Researcher: The target is ribonuclease E inhibitor RraB, from Gammaproteobacteria.
Target sequence: MITKDSLIEMFNNISINTDWDMSKPMLWGYFFTDSNKEKLEKIAPLLEAEGYRVIDIYLSDKDTPNDIDLWWLHIEKIEIHTPDTLLKSNAFFYKFAENNNIDSYDGMDVGPISNIQPNH
Starting VH and VL, each numbered sequentially along its chain: VH: QVQLVQSGAEVKKPGASVKVSCKASGYTYTYYLMNWVRQAPGQGLEWMGWIFPADGETNYAQKVQGRVTMTADTSTSTAYMDLRSLRSDDTAVYYCARSRPRDRESNHGPRIVWGQGTTVTVSS VL: DIVMTQTPLSLSVTPGQPASISCKSSQSLVDIFGKTQLYWYLQKPGQPPQLLIYEVSNRKSGVPDRFSGSGSGTDFTLKISRVEAEDVGIYYCMQSLKDPWTFGQGTKVEIK

Co-folded model of the target and the binder:
């Protein structure tokens, strides 16, 4: 489970590694995983009702041909976060996954609003 | 399963152009970067750039800036690398490689996947 | 650009003996989530590079457990506990934290 300390560290890493202004809106992505695609399809409209945009439900990579299917649900929202508000959002996503029998809330990403570009 | 299948070997003269294709399958093409990396004979690996098929954005290595065009056809899930004004030192194996567009807090993140390579020989 | 420096550039190893390859980066490879974007590849003769280790120490599924990665900061190590004939090739470390991706010079591993 993502801790407040790990989110504080994440914001510190952002300030060191990027020129982003985290006091401004950013594009935040959130990810759920399940072995059953249909479970993810059922929760997608519920997350839209909470104000998130559903981007896709897609099959994860396999390292070998025999790996079990793992499906991803990718949602996003333009918003401002602090470590505290992000902790609250993550807590909601963990509980949401549990309540809907989703295998995992599997993390987040963040970047500038205008596009999804790597900040490599 | 994720696969990247590249076009066949090419032999070119200096001053010509080459267009290498990379057909992707087994994943949602528009959600990942397609990188191009080359390897001259007996040398290490050199990154050339990437394209993001979702919006067509590109980032090119400085060394090939102005001579390379990377494109993507989302209807066929195929990426292309067009290298112009070929020189003998462009002789290399060219690889496509899929990567994530952003870092992610995740237990099951997708990995970089490589194509089989395309040999381009530039000789008079 | 992030410079990746591998040592040694060549290893000749008796079958069954260990091998160790060092990779040093010119700066931290830690991303915004605290993950280190350092990878190890094996390029067997006549083949494309094959992923062995991702994010410093995670073996790709199907990679034998005789391969292990470790490191922190800017110093990374790939170890092969018992080199086998199939392990012959050129090993590369690679960073994907920043554009351009950069690779070590490669370490050629041969059986003696």
């Amino acid at each position: 489970m993502i801790t407040k300390d790990s989110l504080i560290e994440m914001f510190n890493n952002i300030s060191i590694n990027t020129d982003w202004d985290m006091s401004k809106p950013m594009l935040w992505g959130y990810f759920f995983t399940d072995s059953n695609k249909e479970k993810l399809e059922k929760i997608a409209p519920l997350l839209e009702a909470e104000g998130y945009r559903v981007i896709d439900i897609y099959l994860s990579d396999k390292d070998t041909p025999n790996d079990i299917d793992l499906w991803w649900l990718h949602i996003e929202k333009i918003e401002i976060h602090t470590p505290d508000t992000l902790l609250k959002s993550n807590a909601f996503f963990y509980k949401f996954a549990e309540n809907n029998n989703i295998d995992s809330y599997d993390g987040m990403d963040v970047g500038p609003i205008s596009n999804i570009q790597p900040n490599h | 399963q994720v696969q990247l299948v590249q076009s066949g070997a090419e032999v070119k003269k200096p001053g010509a152009s080459v267009k290498v294709s990379c057909k992707a399958s087994g994943y949602t093409y528009t959600y990942y970067l397609m990188n191009w990396v080359r390897q001259a004979p007996g040398q290490g690996l050199e990154w050339m750039g990437w394209i993001f098929p979702a919006d067509g954005e590109t980032n090119y290595a400085q060394k090939v800036q102005g001579r390379v065009t990377m494109t993507a056809d989302t209807s066929t899930s195929t990426a292309y690398m067009d290298l112009r004004s070929l020189r003998s030192d462009d002789t290399a194996v060219y690889y496509c490689a899929r990567s994530r567009p952003r870092d992610r807090e995740s237990n099951h993140g997708p990995r970089i996947v490589w194509g089989q390579g395309t040999t381009v020989t530039v000789s008079s | 650009d992030i410079v990746m420096t591998q040592t040694p550039l060549s290893l000749s190893v008796t079958p069954g003996q260990p091998a160790s390859i060092s990779c040093k980066s010119s700066q931290s490879l830690v991303d915004i989530f605290g993950k280190t974007q350092l990878y190890w590849y094996l390029q067997k003769p006549g083949q494309p590079p094959q992923l062995l280790i991702y994010e410093v120490s995670n073996r790709k599924s199907g990679v034998p457990d005789r391969f292990s990665g470790s490191g922190s900061g800017t110093d990374f190590t790939l170890k092969i506990s018992r080199v086998e004939a199939e392990d012959v090739g050129i090993y590369y470390c690679m960073q994907s934290l920043k554009d351009p991706w950069t690779f070590g010079q490669g370490t050629k591993v041969e059986i003696k």
The structures are models, and the effects of mutations are computed from the modelled interfaces rather than measured in an experiment. Trial 1 combines VH R98K in CDR-H3 with VL S61E in CDR-L2. What happens?

Modeller: Predicted affinity decreases sharply, and the parent sequence stays as it is. In the parent, VH R98 forms a salt bridge with the target's D61, while VL S61 lies against the target's D63 and bonds to it through its own backbone. The model finds no reliable pose for the double mutant, so there are no new contacts to read. One inference is that a glutamate at VL 61 puts negative charge beside an acidic residue. VH R98K keeps its positive charge, so its share of the loss is unclear.

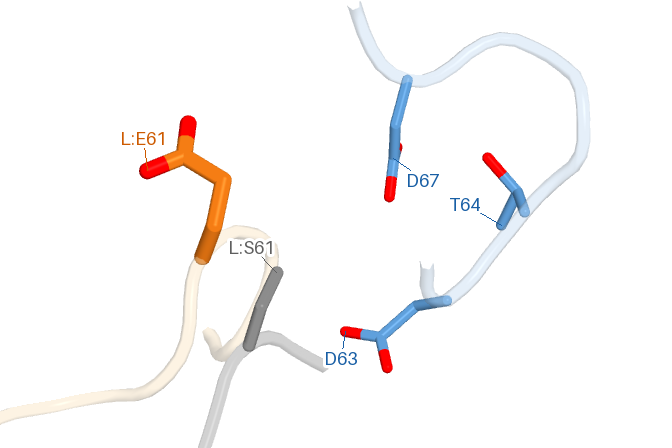
Close-up of VL S61E, with the old side chain gray, the new one orange, and the target's D63, T64 and D67 blue. The close-ups each come from a single predicted structure, whose polar contacts are dashed; the discussion ignores those that don't recur across predictions.

Researcher: Trial 2 pairs VH E57D in CDR-H2 with VH E105V in CDR-H3. How does that compare with the parent sequence?

Modeller: The pair is predicted to diminish binding, so neither mutation is kept. VH E57 has no lasting contact with the target, and neither does D57. VH E105 starts out against the target's I2 and M108, with a backbone-to-backbone H-bond to M108. As valine, it rests on the target's W20 instead, and its backbone bonds to V110. The whole pose shifts: VH N107 picks up H-bonds to M108, but VH Y31 leaves I55 and VL F33 leaves D109. The likely reading is that the new contacts don't repay the old ones, though the trial can't say which mutation is to blame.

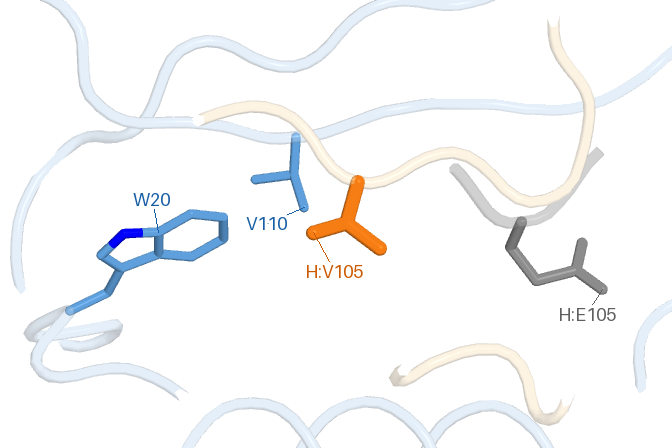
Close-up of VH E105V, with the old binder laid onto the new pose and the target's W20 and V110 shown.

Researcher: Trial 3 joins VH F52P in CDR-H2 to VL I32T in CDR-L1. Does the interface tolerate both?

Modeller: Not according to the model: predicted affinity decreases, and the parent sequence is unchanged. VH F52 covers the target's I116, which P52 only grazes. VL I32 sits against the target's N13, I14 and W20, and its backbone bonds to N13. T32 keeps only the contact with I14. Both mutations remove hydrophobic side-chain surface, which probably leaves the greasy parts of the target less well covered. The two losses can't be weighed separately.

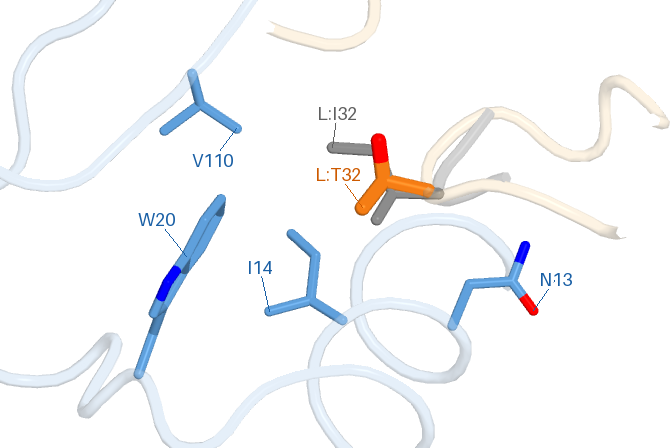
Close-up of VL I32T, with the target's N13, I14, W20 and V110 shown.

Researcher: Trial 4 stays in the light chain, with G34L in CDR-L1 and S96Q in CDR-L3. What is the effect?

Modeller: This double mutation is predicted to diminish binding and is not carried forward. VL G34 comes only marginally close to the target's N13, and VL S96 has no steady partner, so little contact was there to lose. The mutant has no dependable pose. Perhaps leucine's bulk is hard to fit where glycine has no side chain at all, but VL S96Q could also contribute.

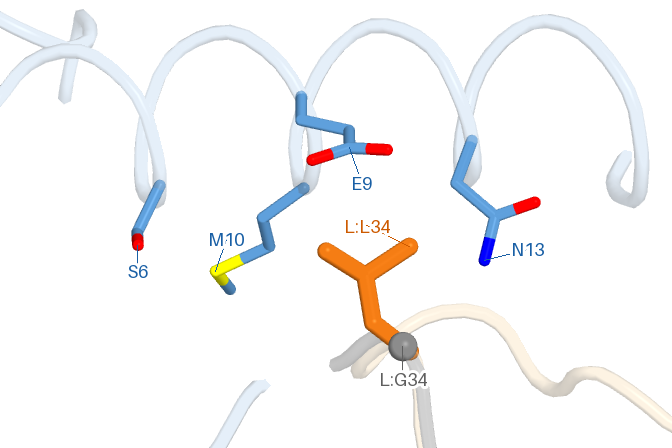
Close-up of VL G34L, with the target's S6, E9, M10 and N13 shown.

Researcher: Trial 5 changes VH S106D in CDR-H3 and VL D99S in CDR-L3. How does this pair fare?

Modeller: Predicted affinity increases, and both mutations enter the parent sequence. VH S106 had an H-bond to the target's D106; VH D106 lies against the target's W72 instead. The neighbouring VH H108 now makes an H-bond to the target's D106. VL D99 had no steady contact, and S99 just reaches N119. These contacts don't fully explain the gain, since an aspartate near the target's own D106 is not an obvious charge match. Nor do they show which mutation matters more.

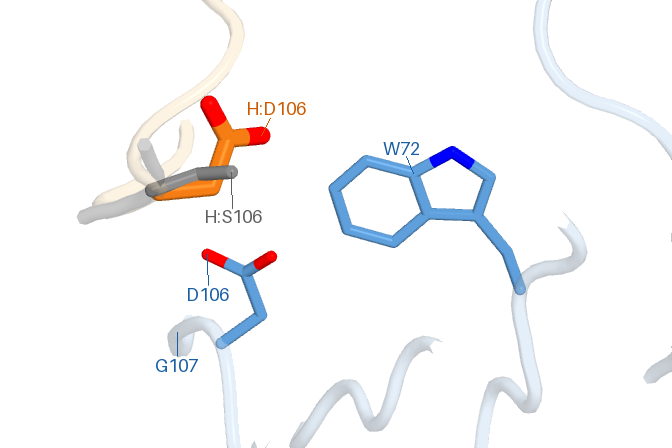
Close-up of VH S106D, with the target's W72, D106 and G107 shown.

Researcher: Trial 6 returns to the new VH D106 with D106R, alongside VH D103G in the same loop. Does arginine suit the site?

Modeller: The combination is predicted to diminish binding, so the parent sequence keeps both aspartates. VH D106 loses its place against the target's W72, and R106 makes only slight contact with the target's D106 and M108. VH D103, which had brushed the target's D109, touches nothing steadily as glycine. The pose shifts too: VH R102 loses its H-bond to the backbone of L27 and its packing on V110, and VH R104 loses its H-bond to Y58. Arginine's opposite charge to the target's D106 apparently doesn't make up for this, although VH D103G may share the blame.

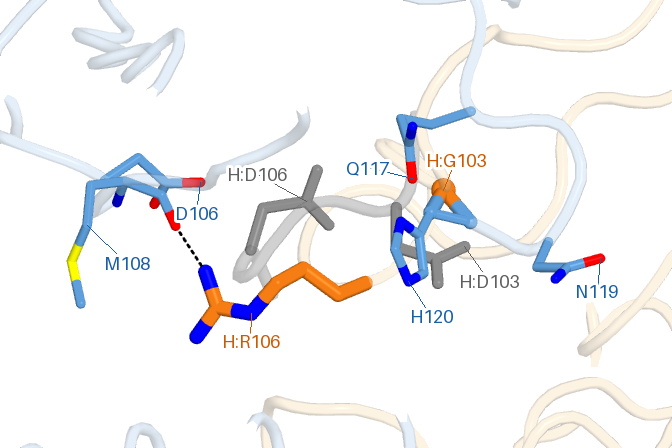
Close-up of VH D106R and D103G, with the old binder laid onto the new pose and the target's D106, M108, Q117, N119 and H120 shown.

Researcher: Trial 7 tests VH Y31F in CDR-H1 with VH R111L in CDR-H3. What does the model say?

Modeller: Predicted affinity decreases sharply; neither mutation is adopted. In the parent sequence, VH Y31 sits against the target's D56, and VH R111 lies on D61 while forming a salt bridge with D63. The mutant's pose can't be trusted, so its contacts stay unknown. Leucine carries no charge and cannot form that salt bridge, which is a plausible part of the loss. What VH Y31F does by itself remains open.

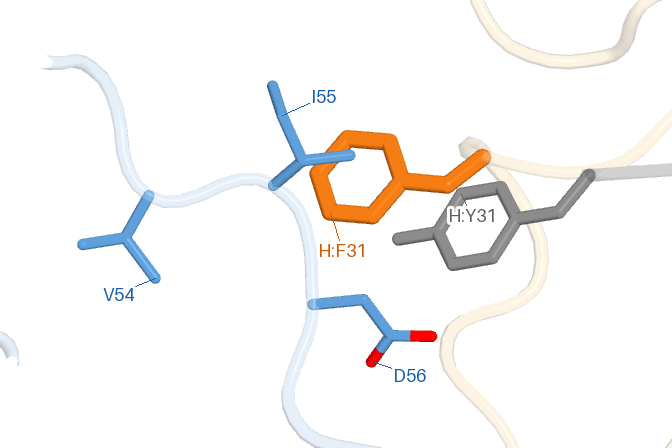
Close-up of VH Y31F, with the target's V54, I55 and D56 shown.

Researcher: Trial 8 alters two neighbours in CDR-L1, VL F33I and VL G34S. Can this stretch take them?

Modeller: Together they are predicted to diminish binding strongly, and the parent sequence stands. VL F33 nestles against the target's M10, M108 and D109, while VL G34 scarcely meets N13. Again no trustworthy pose emerges. Isoleucine is still hydrophobic, but it is smaller than phenylalanine and not aromatic, so it may fill the site less well. VL G34S is an equally open suspect.

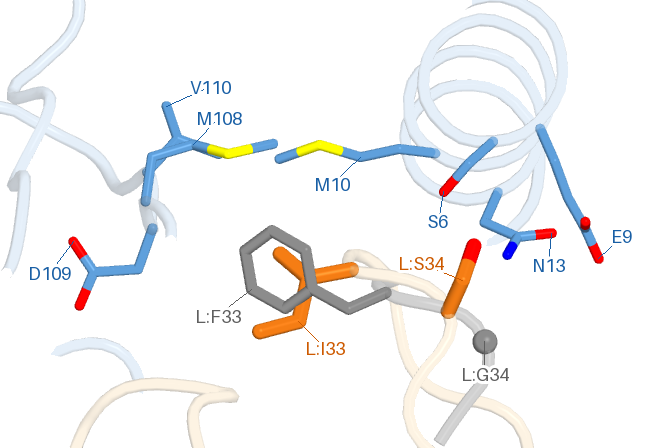
Close-up of VL F33I and G34S, with the target's S6, E9, M10, N13, M108, D109 and V110 shown.

Researcher: Trial 9 combines VH R98G with VH D106P, both in CDR-H3. What is the result?

Modeller: A sharp decrease in predicted affinity, and nothing is carried forward. VH R98 holds the salt bridge to the target's D61, and VH D106 rests on W72. The model gives no firm pose for the pair. Glycine has no side chain to pair with D61, which probably hurts, but the proline arrives at the same time and its effect can't be separated.

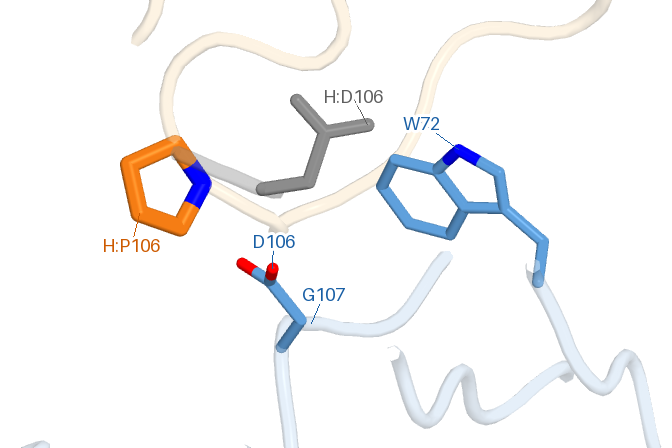
Close-up of VH D106P, with the variant laid onto the earlier design's pose and the target's W72, D106 and G107 shown.

Researcher: Trial 10 makes one mutation, VH Y31R in CDR-H1. What does it do alone?

Modeller: It is predicted to boost binding, and R31 joins the parent sequence. VH Y31 only lay against the target's D56. R31 forms a salt bridge with D56, an H-bond to H74, and contacts with Y58 and H74 as well. Positive charge opposite an acidic residue is the natural explanation. Because nothing else changes, the predicted gain belongs to this mutation.

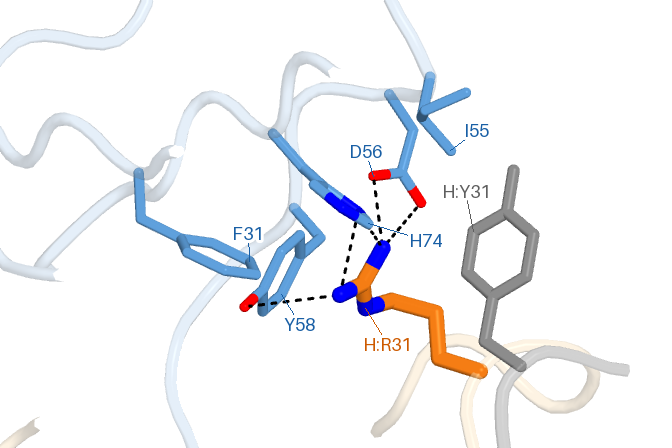
Close-up of VH Y31R, with the target's F31, I55, D56, Y58 and H74 shown.

Researcher: Trial 11 reverses that with VH R31Y and adds VL V30Q in CDR-L1. Does the glutamine compensate?

Modeller: No, predicted affinity decreases, and the parent sequence keeps VH R31 and VL V30. VH Y31 still bonds to and packs against the target's H74, but the salt bridge to D56 is gone. VL Q30 just brushes N13 and N17, little more than V30 did with N17. VH T28 gains an H-bond to D56, and VL K60 and S61 gain contacts with D63, evidently without making up the difference. Loss of the arginine's charge fits both this result and the previous trial; the glutamine's own effect is not isolated.

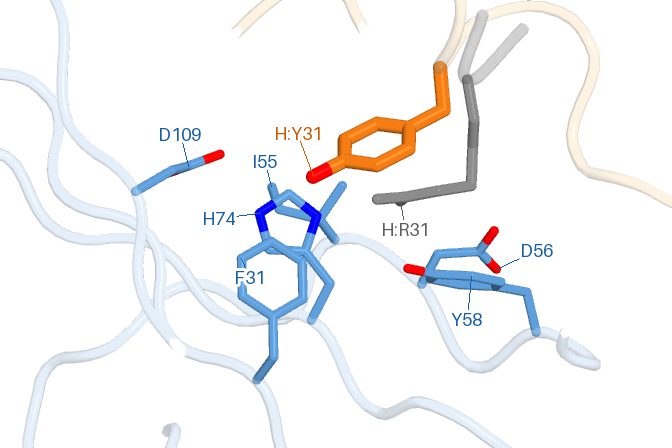
Close-up of VH R31Y, with the target's F31, I55, D56, Y58, H74 and D109 shown.

Researcher: Trial 12 replaces two arginines, with VH R31Q in CDR-H1 and VH R102S in CDR-H3. How much does that matter?

Modeller: A great deal: the pair is predicted to diminish binding sharply, and it is dropped. VH R31 has the contacts just described. VH R102 forms salt bridges with the target's E76 and D109, H-bonds to the backbone of L27 and V110, and packs along V110, N115, I116 and Q117. The mutant yields no pose worth interpreting. Both replacements are uncharged, so lost pairing with acidic residues is a reasonable inference, with the split between them unknown.

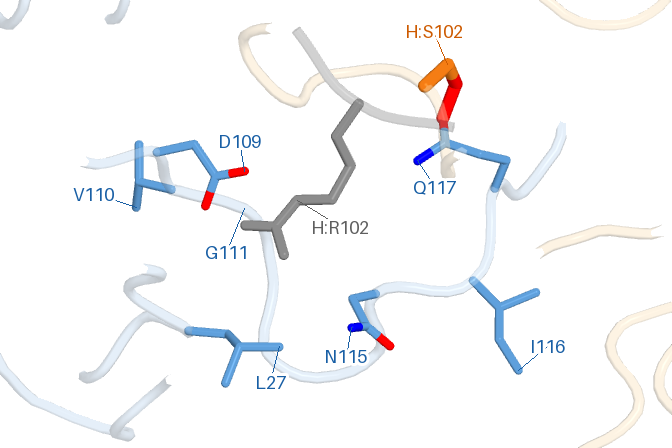
Close-up of VH R102S, with the target's L27, D109, V110, G111, N115, I116 and Q117 shown.

Researcher: Trial 13 puts VH E105S and VH H108K into CDR-H3. Which way does it go?

Modeller: Predicted affinity increases, and both mutations enter the parent sequence. VH S105 keeps the backbone-to-backbone H-bond with the target's M108 and adds one from its side chain to M108's backbone. VH K108 stays on W72, where H108 was. Meanwhile VH R102 gains H-bonds to the backbone of P112 and S114, whereas VH R31 no longer packs on D56. Serine's small polar side chain seems to suit the M108 backbone, but the gain belongs to the pair.

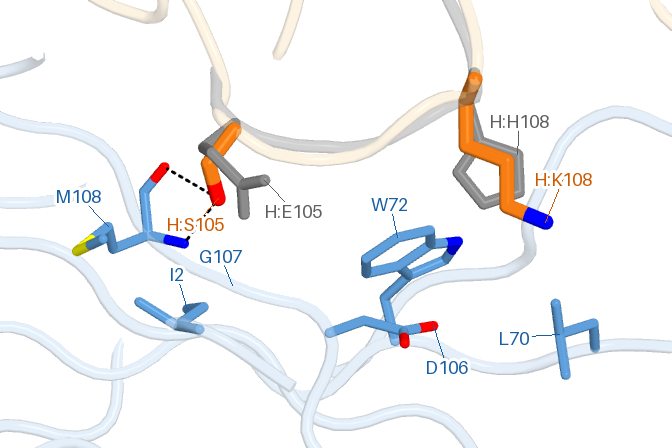
Close-up of VH E105S and H108K, with the target's I2, L70, W72, D106, G107 and M108 shown.

Researcher: Trial 14 changes only VH R102W. Could an aromatic residue do the arginine's job?

Modeller: Not in this model, where predicted affinity decreases sharply and R102 stays. The arginine lies on the target's D109 and Q117 and bonds to the backbone of P112, S114 and N115. W102 finds hydrophobic contact with L27, V110, G111 and I116, but loses those H-bonds. Elsewhere, VH R31 loses its salt bridge with D56, and VH W50 and E57 come away from I116. It seems that extra greasy contact can't replace the arginine's polar and charged role here.

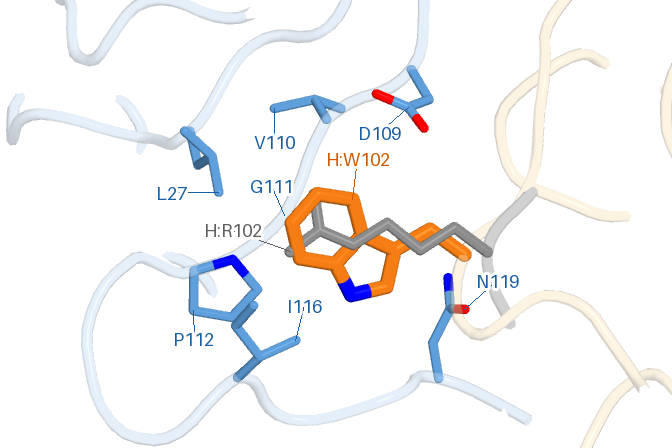
Close-up of VH R102W, with the target's L27, D109, V110, G111, P112, I116 and N119 shown.

Researcher: Trial 15 trims VH L33A in CDR-H1 and enlarges VL F33W in CDR-L1. What is the balance?

Modeller: The pair is predicted to diminish binding, so the parent sequence is retained. VH L33 touches the target's H120, and A33 is too short to keep a steady contact. VL W33 rests on the same M10, M108 and D109 as F33 did, so the contacts show no clear fault there. The visible loss is at VH 33, but that doesn't clear the tryptophan.

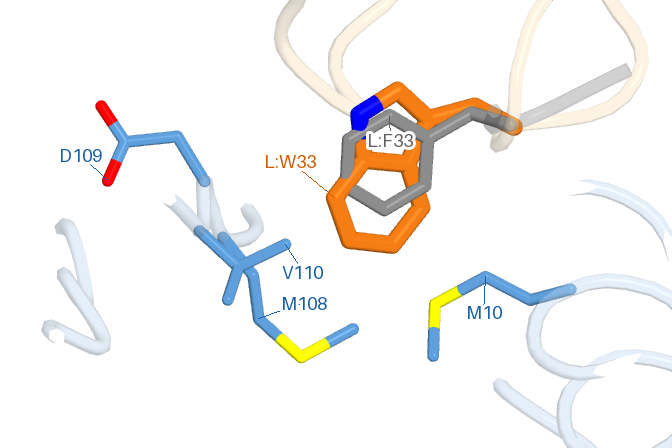
Close-up of VL F33W, with the target's M10, M108, D109 and V110 shown.

Researcher: Trial 16 revisits the new serine with VH S105R, by itself. Is a large, charged side chain acceptable?

Modeller: It is predicted to diminish binding sharply, and S105 remains. R105 keeps the backbone-to-backbone H-bond with the target's M108 and covers I2 and M108, but the serine side chain's bond to M108's backbone disappears. VH R102 also loses its H-bonds to the backbone of P112 and S114. The likely lesson is that added bulk and charge here cost more than the extra contact returns.

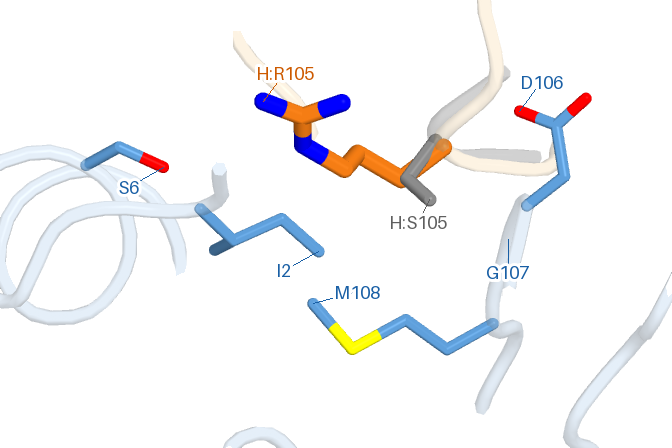
Close-up of VH S105R, with the target's I2, S6, D106, G107 and M108 shown.

Researcher: Trial 17 is VL S96D in CDR-L3. Does a negative charge help there?

Modeller: It makes essentially no difference to predicted affinity, and the parent sequence keeps S96. The serine skims the target's H120; the aspartate has no lasting contact. VH R31 loses its packing on H74, and VH W50 lets go of I116 and the backbone of H120. Why these losses leave the prediction level is not evident from the contacts.

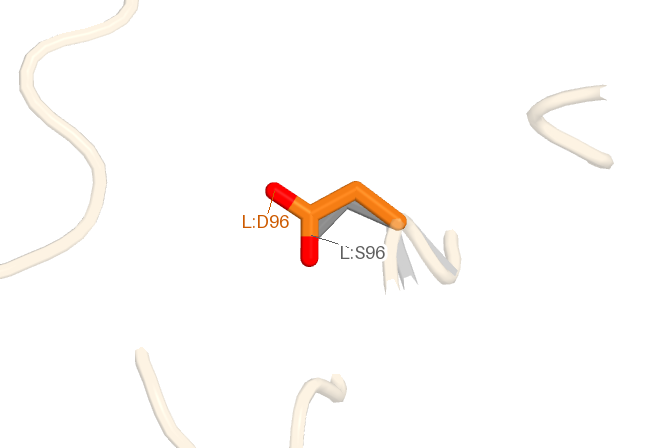
Close-up of VL S96D, with no target residue close enough to be drawn.

Researcher: Which sequence ends up best, and how far is it from the start?

Modeller: The best is the parent sequence from trial 13, with VH Y31R, E105S, S106D and H108K plus VL D99S. Its predicted affinity is far higher than the starting design's, and its modelled interface is confident.
Final VH and VL: VH: QVQLVQSGAEVKKPGASVKVSCKASGYTYTRYLMNWVRQAPGQGLEWMGWIFPADGETNYAQKVQGRVTMTADTSTSTAYMDLRSLRSDDTAVYYCARSRPRDRSDNKGPRIVWGQGTTVTVSS VL: DIVMTQTPLSLSVTPGQPASISCKSSQSLVDIFGKTQLYWYLQKPGQPPQLLIYEVSNRKSGVPDRFSGSGSGTDFTLKISRVEAEDVGIYYCMQSLKSPWTFGQGTKVEIK

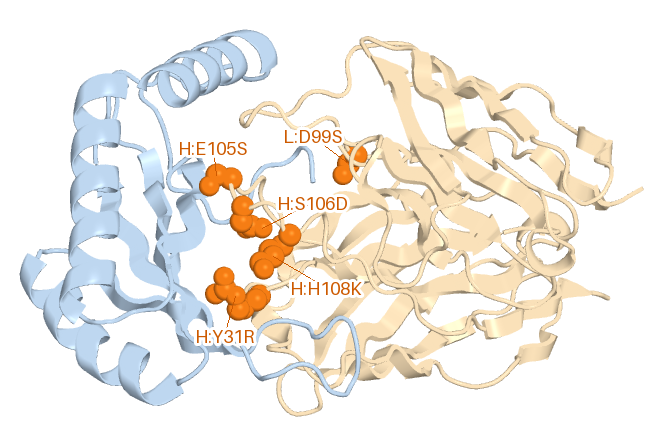
The whole final complex, with the target pale blue, the binder pale orange, and the side chains that differ from the start as orange spheres.

Researcher: What does this target want from a binder?

Modeller: The predictions favor positive charge facing its acidic residues. VH 31 has the clearest case: arginine pairs with D56 and improves on tyrosine when tested alone. VH 102 also wants arginine, since tryptophan alone is sharply worse. Arginine at VH 98 and 111, facing D61 and D63, is worth keeping, though every replacement there came with another mutation.

At VH 105, a small polar serine beside M108 is favored; arginine alone is sharply worse, and valine lost in a pair. Beside W72, aspartate at VH 106 and lysine at VH 108 belong to improved designs, but neither was isolated.

Hydrophobic side chains suit VH 33 and 52, near H120 and I116, and VL 32, near I14 and W20. An aromatic phenylalanine at VL 33 fits against M10 and M108. These four also rest on paired trials, as does keeping glycine at VL 34. VL 96 matters little, at least for serine against aspartate.

What to avoid, then, is giving up a well-placed arginine for greasy contact, putting bulk at VH 105, or, more tentatively, adding negative charge near D63.